Nanobody designs against a Natrialbaceae PASTA domain-containing protein

Target, a PASTA domain-containing protein from Natrialbaceae: MAIPGYDSSNVAEYTLEQVGARVAVVAGVVPDAFGLEKSGDEGPVDALGDPVELQAVDDLKAVEAVEITLVYDPSRLPPGASPTDVAVAVDTDKGWEPLESTVDLEETTVTALLNDRPPGSTVVAGYDDRDDESDETSA

Starting nanobody, numbered sequentially along the chain: QVQLVESGGGLVQAGGSLRLSCAASGIRIVFSDMAWYRQDPGKQRALVARINPLGGTDYDDSVKGRFTISRDNAKNTVHLQMNSLKPEDTAVYYCNADDFIENRDYWGQGTQVTVSS

A model of the two together, with the target as the first chain:
Amino acid sequence: MAIPGYDSSNVAEYTLEQVGARVAVVAGVVPDAFGLEKSGDEGPVDALGDPVELQAVDDLKAVEAVEITLVYDPSRLPPGASPTDVAVAVDTDKGWEPLESTVDLEETTVTALLNDRPPGSTVVAGYDDRDDESDETSA
Amino acid sequence: QVQLVESGGGLVQAGGSLRLSCAASGIRIVFSDMAWYRQDPGKQRALVARINPLGGTDYDDSVKGRFTISRDNAKNTVHLQMNSLKPEDTAVYYCNADDFIENRDYWGQGTQVTVSS
């Protein structure tokens, strides 16, 4: 919906309904190519949904906010996992890293809000297995 | 549940200053146009000042140079600094959020500003 006298070129929202993904951004520059696409990557084995790609994320300038919301599949949670441990994970040069996230149990969504560009362009709903990771060496 | 809570109103003498505050919960104001409106008895609400998510502002002509709207997205707050107050500034002032994610307007309950001569 257009707002008369309001310049919305600094704000963008994209939804990819196939995988239940939404991104919203406020930035000084949002490139025309910014958006969401289904990722060609397979994601981690224990993902709670399909990965999505944030297009042209490196071309954002003067980022005030990036909000990423993903629908997760609660049937994929392993036995004993808490639904509140669900997080948005981003694929970085160090591997998949969880972002600080808020879970909506009614909508089965997980949301990360960043005040800068994400540290990678591919995201997925996952879970943070803090206690089990201390027992497993990832070397 | 979205809530906007105004504070900082009151009685002040002409020529004085007040600072109105609006605390938002249930939304992240970074995705909203924020505004202050005023309402006189028996009239519709009128725009006083507005501020977009990146800090661009617009003011009613009657308050330009006297009022300053500001936002703090990290604290989820909006302010209206009201200087050089006049008796005609007396009104109930409302905080408004026009959220582009939900495509909805949200309103506070209002705060009374009374300027005595």

All structures and effects here were computed, not measured, and rest on how a structure prediction model rated each interface.

Design 1 applied R28T, N52G and L54G to the starting nanobody, the initial reference, and ranked far worse. In the reference, CDR1 Arg28 formed a salt bridge with target Glu67 and lay against Leu113. In CDR2, Asn52 touched target Tyr6, while Leu54 met target Asn10, Val26 and Ala27. The variant could not be placed reliably. Glycines remove side-chain packing and loosen a loop, which may have compounded the loss of the charge pair.

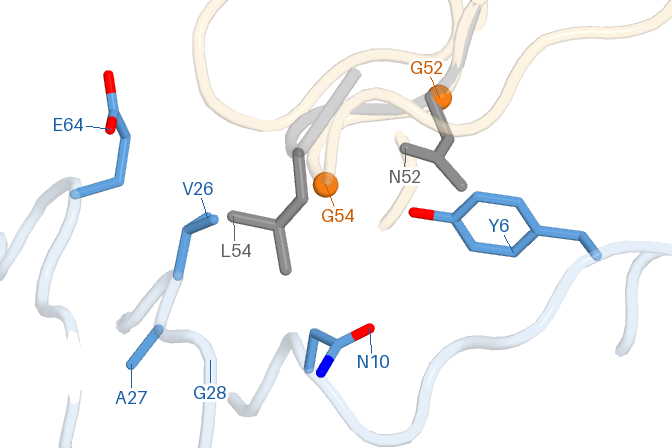
L54G and N52G overlaid on the reference pose, with old side chains gray, new ones orange, and target residues including Tyr6, Asn10 and Val26 blue. Each close-up shows one of several predicted models, with close polar atoms joined by dashes; the description keeps to bonds found in a majority of the models.

Design 2, with R28L and L54S, was predicted to impair binding severely. No dependable complex emerged. Leucine cannot replace the salt bridge to target Glu67, and a small, polar serine probably covered target Val26 and Ala27 less well than binder Leu54 had.

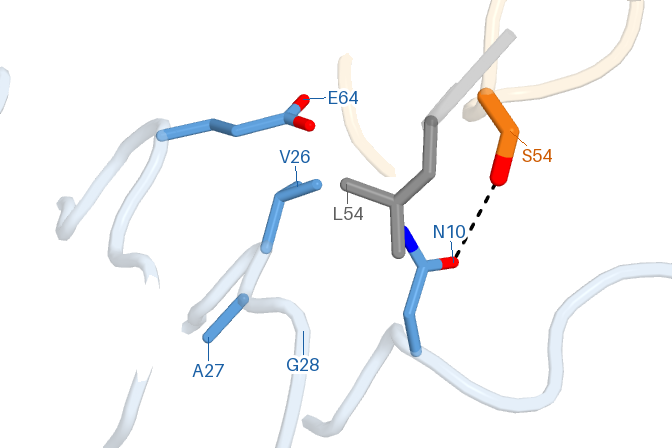
L54S beside target Asn10, Val26 and Ala27.

Design 3 combined F31V and N52W, and the predicted effect was strongly negative. CDR1 Phe31 had spread over target Ala24, Val26, Ala65, Glu67 and Leu113, a largely nonpolar patch of strand residues. The new pose was uncertain, but valine may have been too small for that patch, and tryptophan too bulky beside target Tyr6.

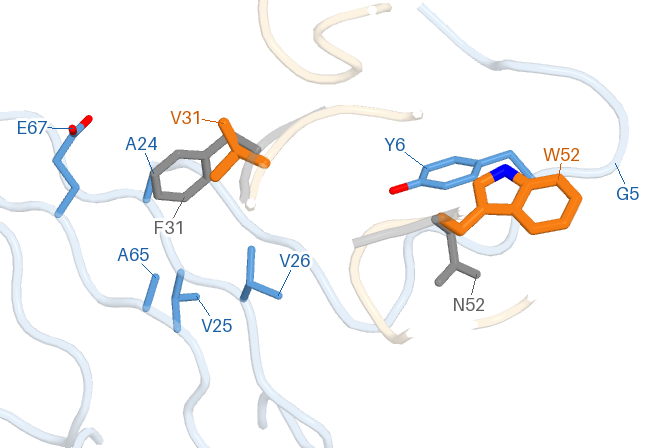
F31V and N52W overlaid on the reference pose, with target Tyr6, Ala24, Val26 and Ala65.

Design 4 introduced F31Y, P53Y and F100Y and ranked much worse. Binder Pro53 had rested on target Val26, and CDR3 Phe100 on target Val11 and Glu13. The model settled on no clear arrangement. Added hydroxyls could be costly to bury against nonpolar side chains, and removing the proline may have reshaped CDR2.

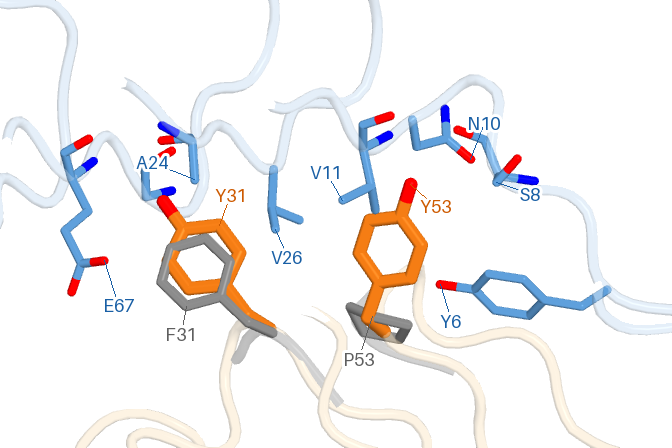
F31Y and P53Y superimposed on the reference pose, near target Tyr6, Val11, Val26 and Ala65.

With F31V and D98N in design 5, the modelled interaction got weaker. CDR3 Asp98 had made no persistent contact with the target, and the variant's placement was unreliable, so the contacts did not reveal what neutralizing it did. Losing the ring of binder Phe31 was a plausible cause, though it was not isolated.

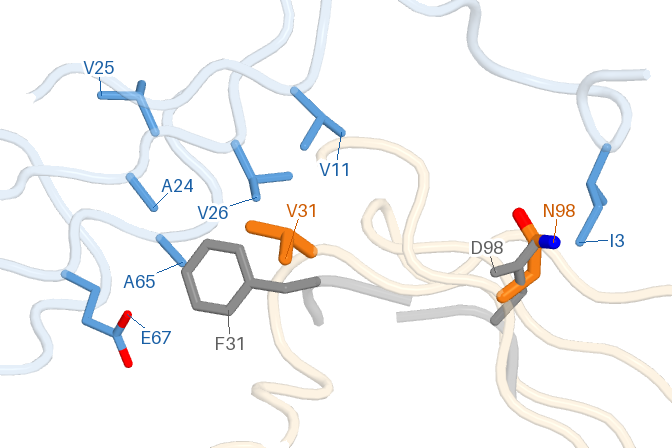
F31V and D98N with target Ile3, Val11, Ala24 and Val26.

Design 6 paired R28F with F31Y and was predicted to impair binding greatly. Both CDR1 residues had touched target Glu67 and Leu113, and their replacements could not be located with confidence. The pair removed a positive charge next to the glutamate and brought a hydroxyl to a mostly nonpolar patch, and either might have hurt.

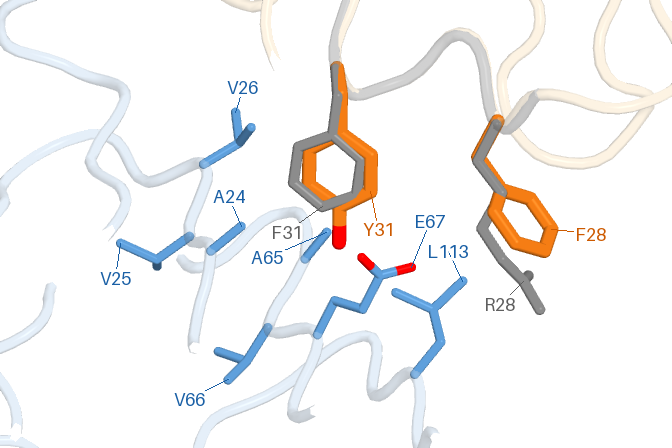
F31Y and R28F laid onto the reference pose, with target Val26, Ala65, Glu67 and Leu113.

Design 7 carried R28T, V30I and R50K and ranked worse. Binder Val30 had sat against target Val26 and Ala65, whereas binder Arg50 had no consistent partner. Without a trustworthy pose, crowding by the longer isoleucine could not be distinguished from loss of the salt bridge to target Glu67.

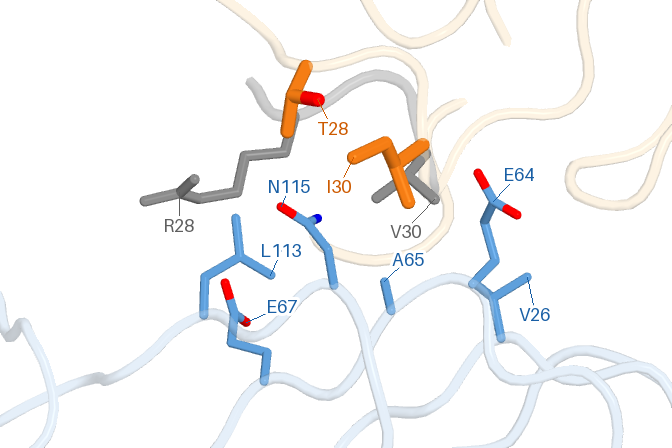
V30I and R28T near target Val26, Ala65, Glu67 and Leu113.

For design 8, with F31R, P53R and D98N, the predicted effect was large and negative. Binder Phe31 and Pro53 had both covered target Val26. No reliable new contacts could be read, but long, charged arginines were probably poor substitutes on a surface of valine and alanine.

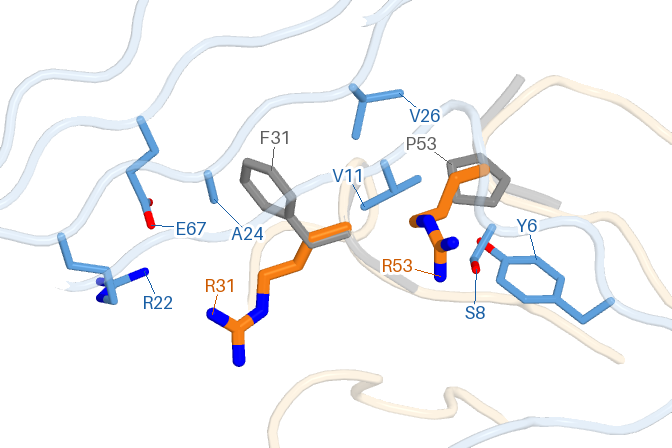
F31R and P53R overlaid on the reference pose, with target Tyr6, Arg22, Val26 and Glu67.

Design 9 made the edits F31L and D33Y, and the modelled interaction became much weaker. CDR1 Asp33 had lain against target Tyr6, and the variant's binding mode was unresolved. Leucine kept binder position 31 hydrophobic but lacked the broad, flat ring, while tyrosine may have needed more room than position 33 offered.

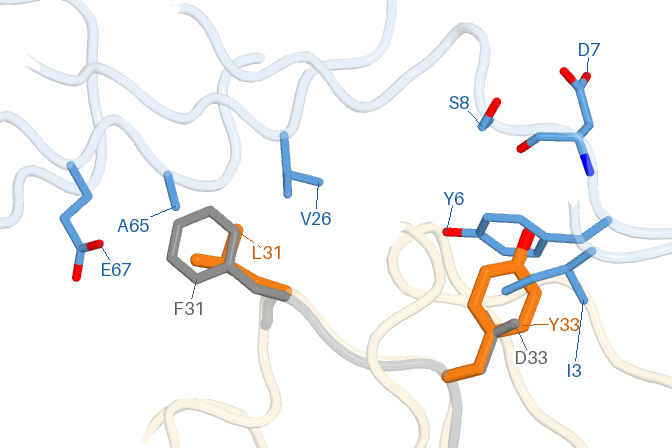
F31L and D33Y superimposed on the reference pose, beside target Ile3, Tyr6 and Val26.

Design 10, carrying F31Y and F100Y, ranked far worse. It gave no convincing complex, even though binder Pro53 was intact, unlike in design 4. Each edit only added a hydroxyl, suggesting that at least one ring, over target Val26 or beside target Val11, sat where a polar tip was poorly tolerated.

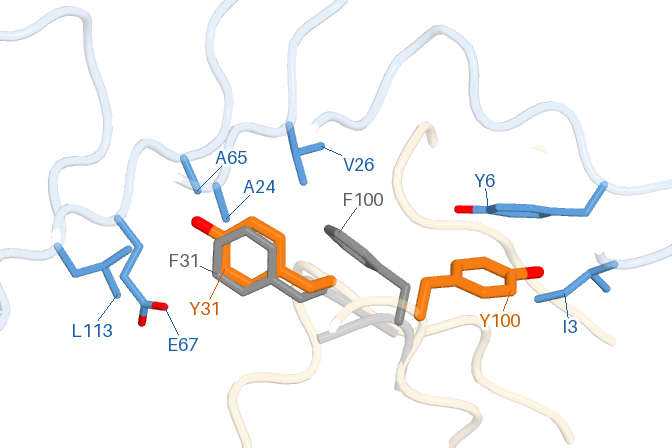
F31Y and F100Y laid onto the reference pose, with target Tyr6, Ala24, Val26 and Leu113.

Design 11 combined R28H, D33I and F100L and was predicted to improve binding. Binder His28 stayed against target Leu113 without the salt bridge to Glu67, so that charge pair was dispensable in this setting. Binder Ile33 met target Ile3, where the aspartate had met Tyr6. Binder Leu100 kept target Val11 and exchanged Glu13 for Tyr6.

Elsewhere, binder Asn52 gained contact with target Ile3 and a hydrogen bond to the Pro4 backbone, and binder Ile101 reached target Val11. Aliphatic side chains probably suited the target's nonpolar N-terminal loop, although no single edit could be credited. This design became the reference.

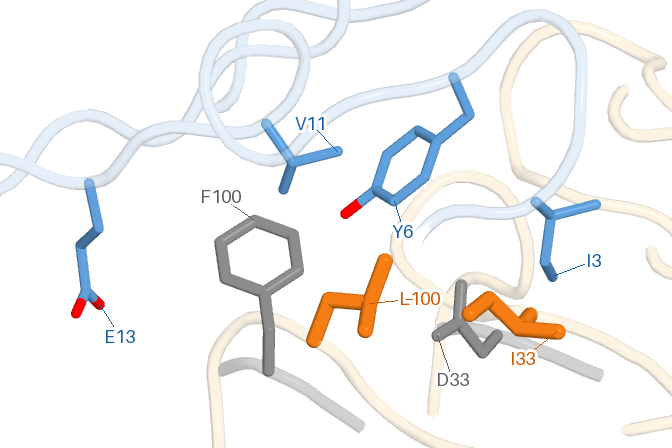
F100L and D33I with target Ile3, Tyr6, Val11 and Glu13.

Design 12 added F31L, G56S and T57L, and the predicted effect was strongly negative. In CDR2, Gly56 had only grazed target Ile3 and Pro4, and binder Thr57 had grazed the same proline. Binder Phe31 had been extensively engaged with the target strands. The variant had no well-defined pose. Loss of the ring was again a suspect, though replacing a loop glycine could also have strained the backbone.

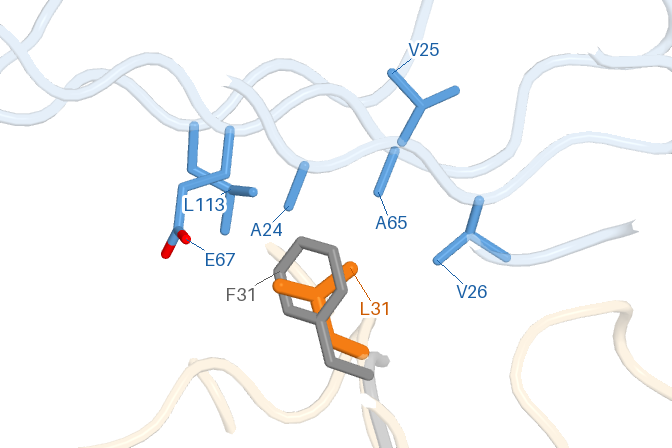
F31L among target Ala24, Val26, Ala65, Glu67 and Leu113.

In design 13, L54I and I101F made the modelled interaction stronger. Binder Leu54 had touched target Asn10, Ala27 and Gly28, and isoleucine retained only Asn10. In CDR3, Ile101 had touched target Val11 and Glu13, and phenylalanine extended that footprint to Ala12 and Ala24. Small alanines can leave room for a flat ring, making this a plausible source of the gain, but the edits were not separated. Both were carried into the new reference.

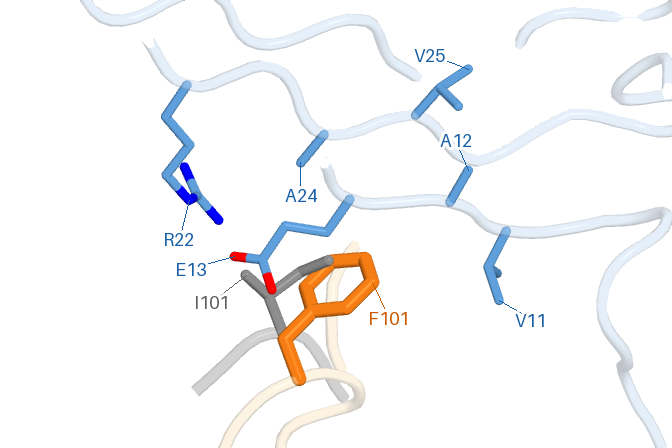
I101F beside target Val11, Ala12, Glu13 and Ala24.

Design 14, with Y59I and F101Y, ranked far worse. Binder Tyr59 had only brushed target Met1, and isoleucine made no lasting contact. Binder Tyr101 kept target Glu13 and Ala24 but lost Val11 and Ala12, while neighbouring binder Leu100 came away from target Tyr6. The hydroxyl may have shifted the ring and CDR3 with it, though a structural cost at position 59 remained possible.

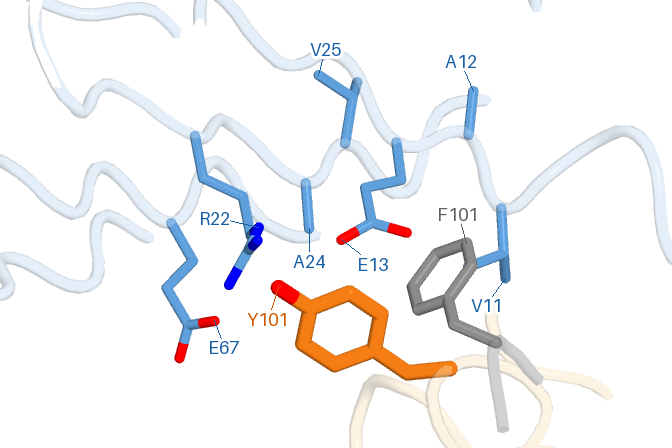
F101Y near target Val11, Ala12, Glu13 and Ala24.

Design 15 introduced R50I and N52S, and the predicted effect was positive. Binder Arg50 had by now been lying against target Ile3 and Pro4, and isoleucine instead engaged Met1 and Ile3. Binder Asn52 had touched target Tyr6 and hydrogen-bonded to the Gly5 backbone. Serine gave up that bond and fitted against target Ile3 and Tyr6.

Binder Ile54 also gained target Ala27, while binder Val30 and Leu100 lost target Val26 and Tyr6, respectively. A nonpolar side chain with a smaller neighbour may have accommodated the target's N-terminus well enough to outweigh those losses. This design replaced the reference.

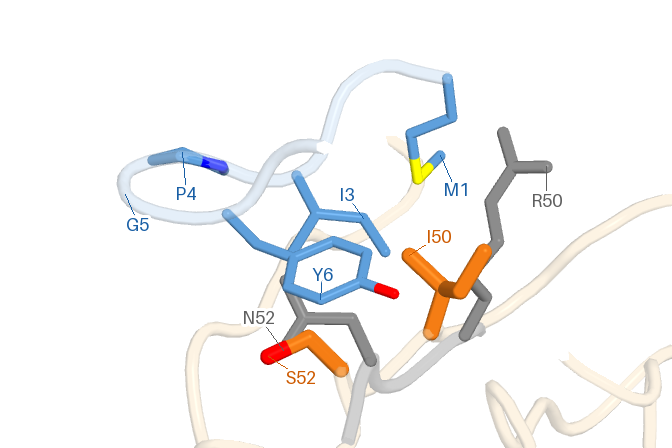
N52S and R50I with target Met1, Ile3, Pro4, Gly5 and Tyr6.

Design 16 carried D58E, L100F and F101I and was predicted to impair binding. Binder Asp58 had contacted target Met1 and Pro4, and glutamate kept only Met1. Binder Phe100 added target Val26 to Val11, but binder Ile101 merely skimmed target Glu13, Arg22 and Ala24. A ring at position 100 apparently could not make up for the one removed from 101.

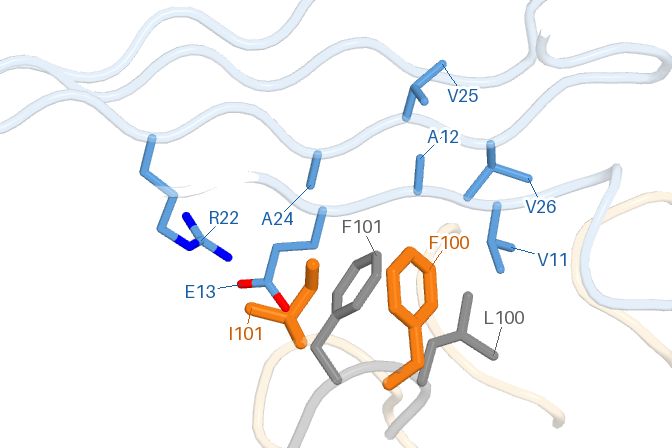
F101I and L100F beside target Val11, Glu13, Ala24 and Val26.

With P53N, I54L and L100S, design 17 ranked much worse. Binder Pro53 had rested on target Tyr6 and Val26, whereas asparagine met Val11. Binder Leu54 kept target Asn10 and Ala27 but traded Tyr6 for Val26 and Glu64. Binder Ser100 scarcely reached target Val11, which leucine had covered. Binder Val30 regained target Val26, yet binder Ser52 lost target Ile3. Together these shifts suggested that CDR2 had slipped from the target's N-terminal loop while CDR3 lost hydrophobic contact.

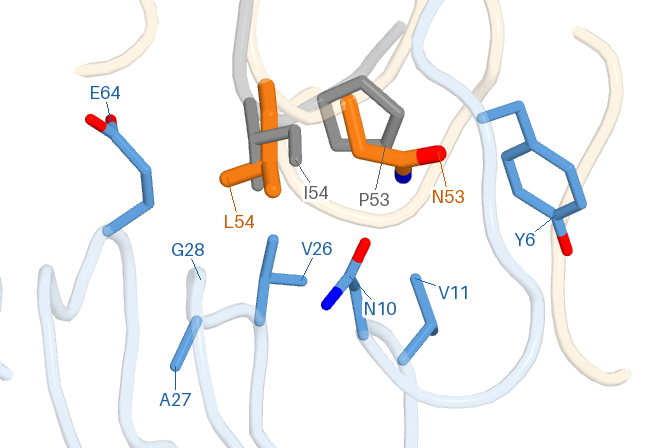
I54L and P53N with target Tyr6, Asn10, Val11, Val26 and Ala27.

Design 18 paired F31L with L100M, and the modelled interaction got far weaker. Binder Phe31 had still occupied the patch around target Val26 and Ala65, with binder Leu100 on target Val11. The variant could not be positioned with any certainty. Both replacements were hydrophobic, so shape seemed to matter as well as nonpolar character.

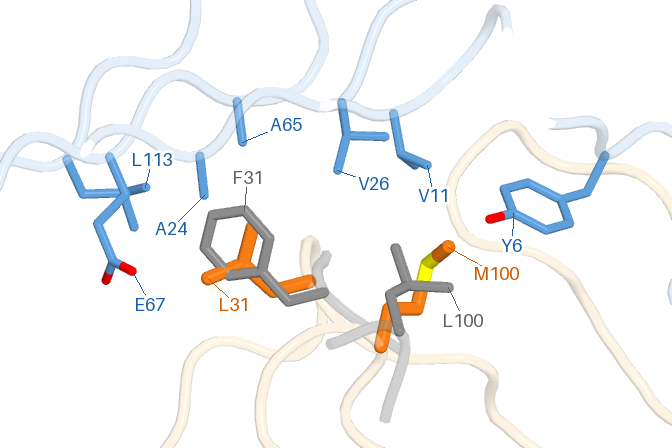
F31L and L100M near target Val11, Val26, Ala65 and Leu113.

Design 15 was the best overall and ranked far better than the starting nanobody, with a confidently predicted interface. It carried R28H, D33I, R50I, N52S, L54I, F100L and I101F.

Final sequence: QVQLVESGGGLVQAGGSLRLSCAASGIHIVFSIMAWYRQDPGKQRALVAIISPIGGTDYDDSVKGRFTISRDNAKNTVHLQMNSLKPEDTAVYYCNADDLFENRDYWGQGTQVTVSS

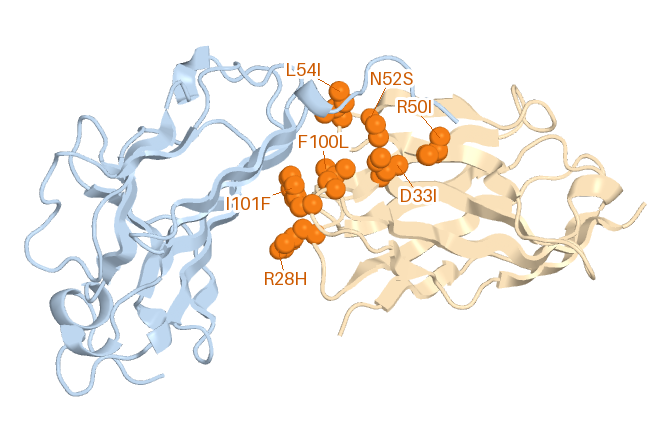
The whole final complex, with the target pale blue, the binder pale orange and side chains that differ from the start as orange spheres.

The predictions favored a mostly hydrophobic binder surface spanning the target's strands and N-terminal loop. On the strands, binder Phe31 covered target Ala24, Val26, Ala65, Glu67 and Leu113, and binder Phe101 covered target Val11, Ala12, Glu13 and Ala24. Around those rings, binder His28 met target Leu113, binder Val30 met target Glu64 and Ala65, and binder Leu100 met target Val11. Framework Asn73 hydrogen-bonded to target Glu64.

Along target Met1 to Tyr6, the favored combination was aliphatic Ile33 and Ile50, a small Ser52, a rigid Pro53 and a branched Ile54 on the binder, supported by its Leu47 and Asp58. Nonpolar fit appeared to count for more than keeping the salt bridge at binder position 28 or the hydrogen bond at 52.

The predictions disfavored every design that replaced binder Phe31, Pro53 or Phe101, even with tyrosine in place of phenylalanine. Designs with glycine or serine at binder position 54, or a hydroxyl-bearing residue at 100, also ranked far worse. Because the edits always came in groups, these preferences were inferred, but they pointed toward keeping both phenylalanines and the proline and surrounding them with compact, mostly nonpolar side chains.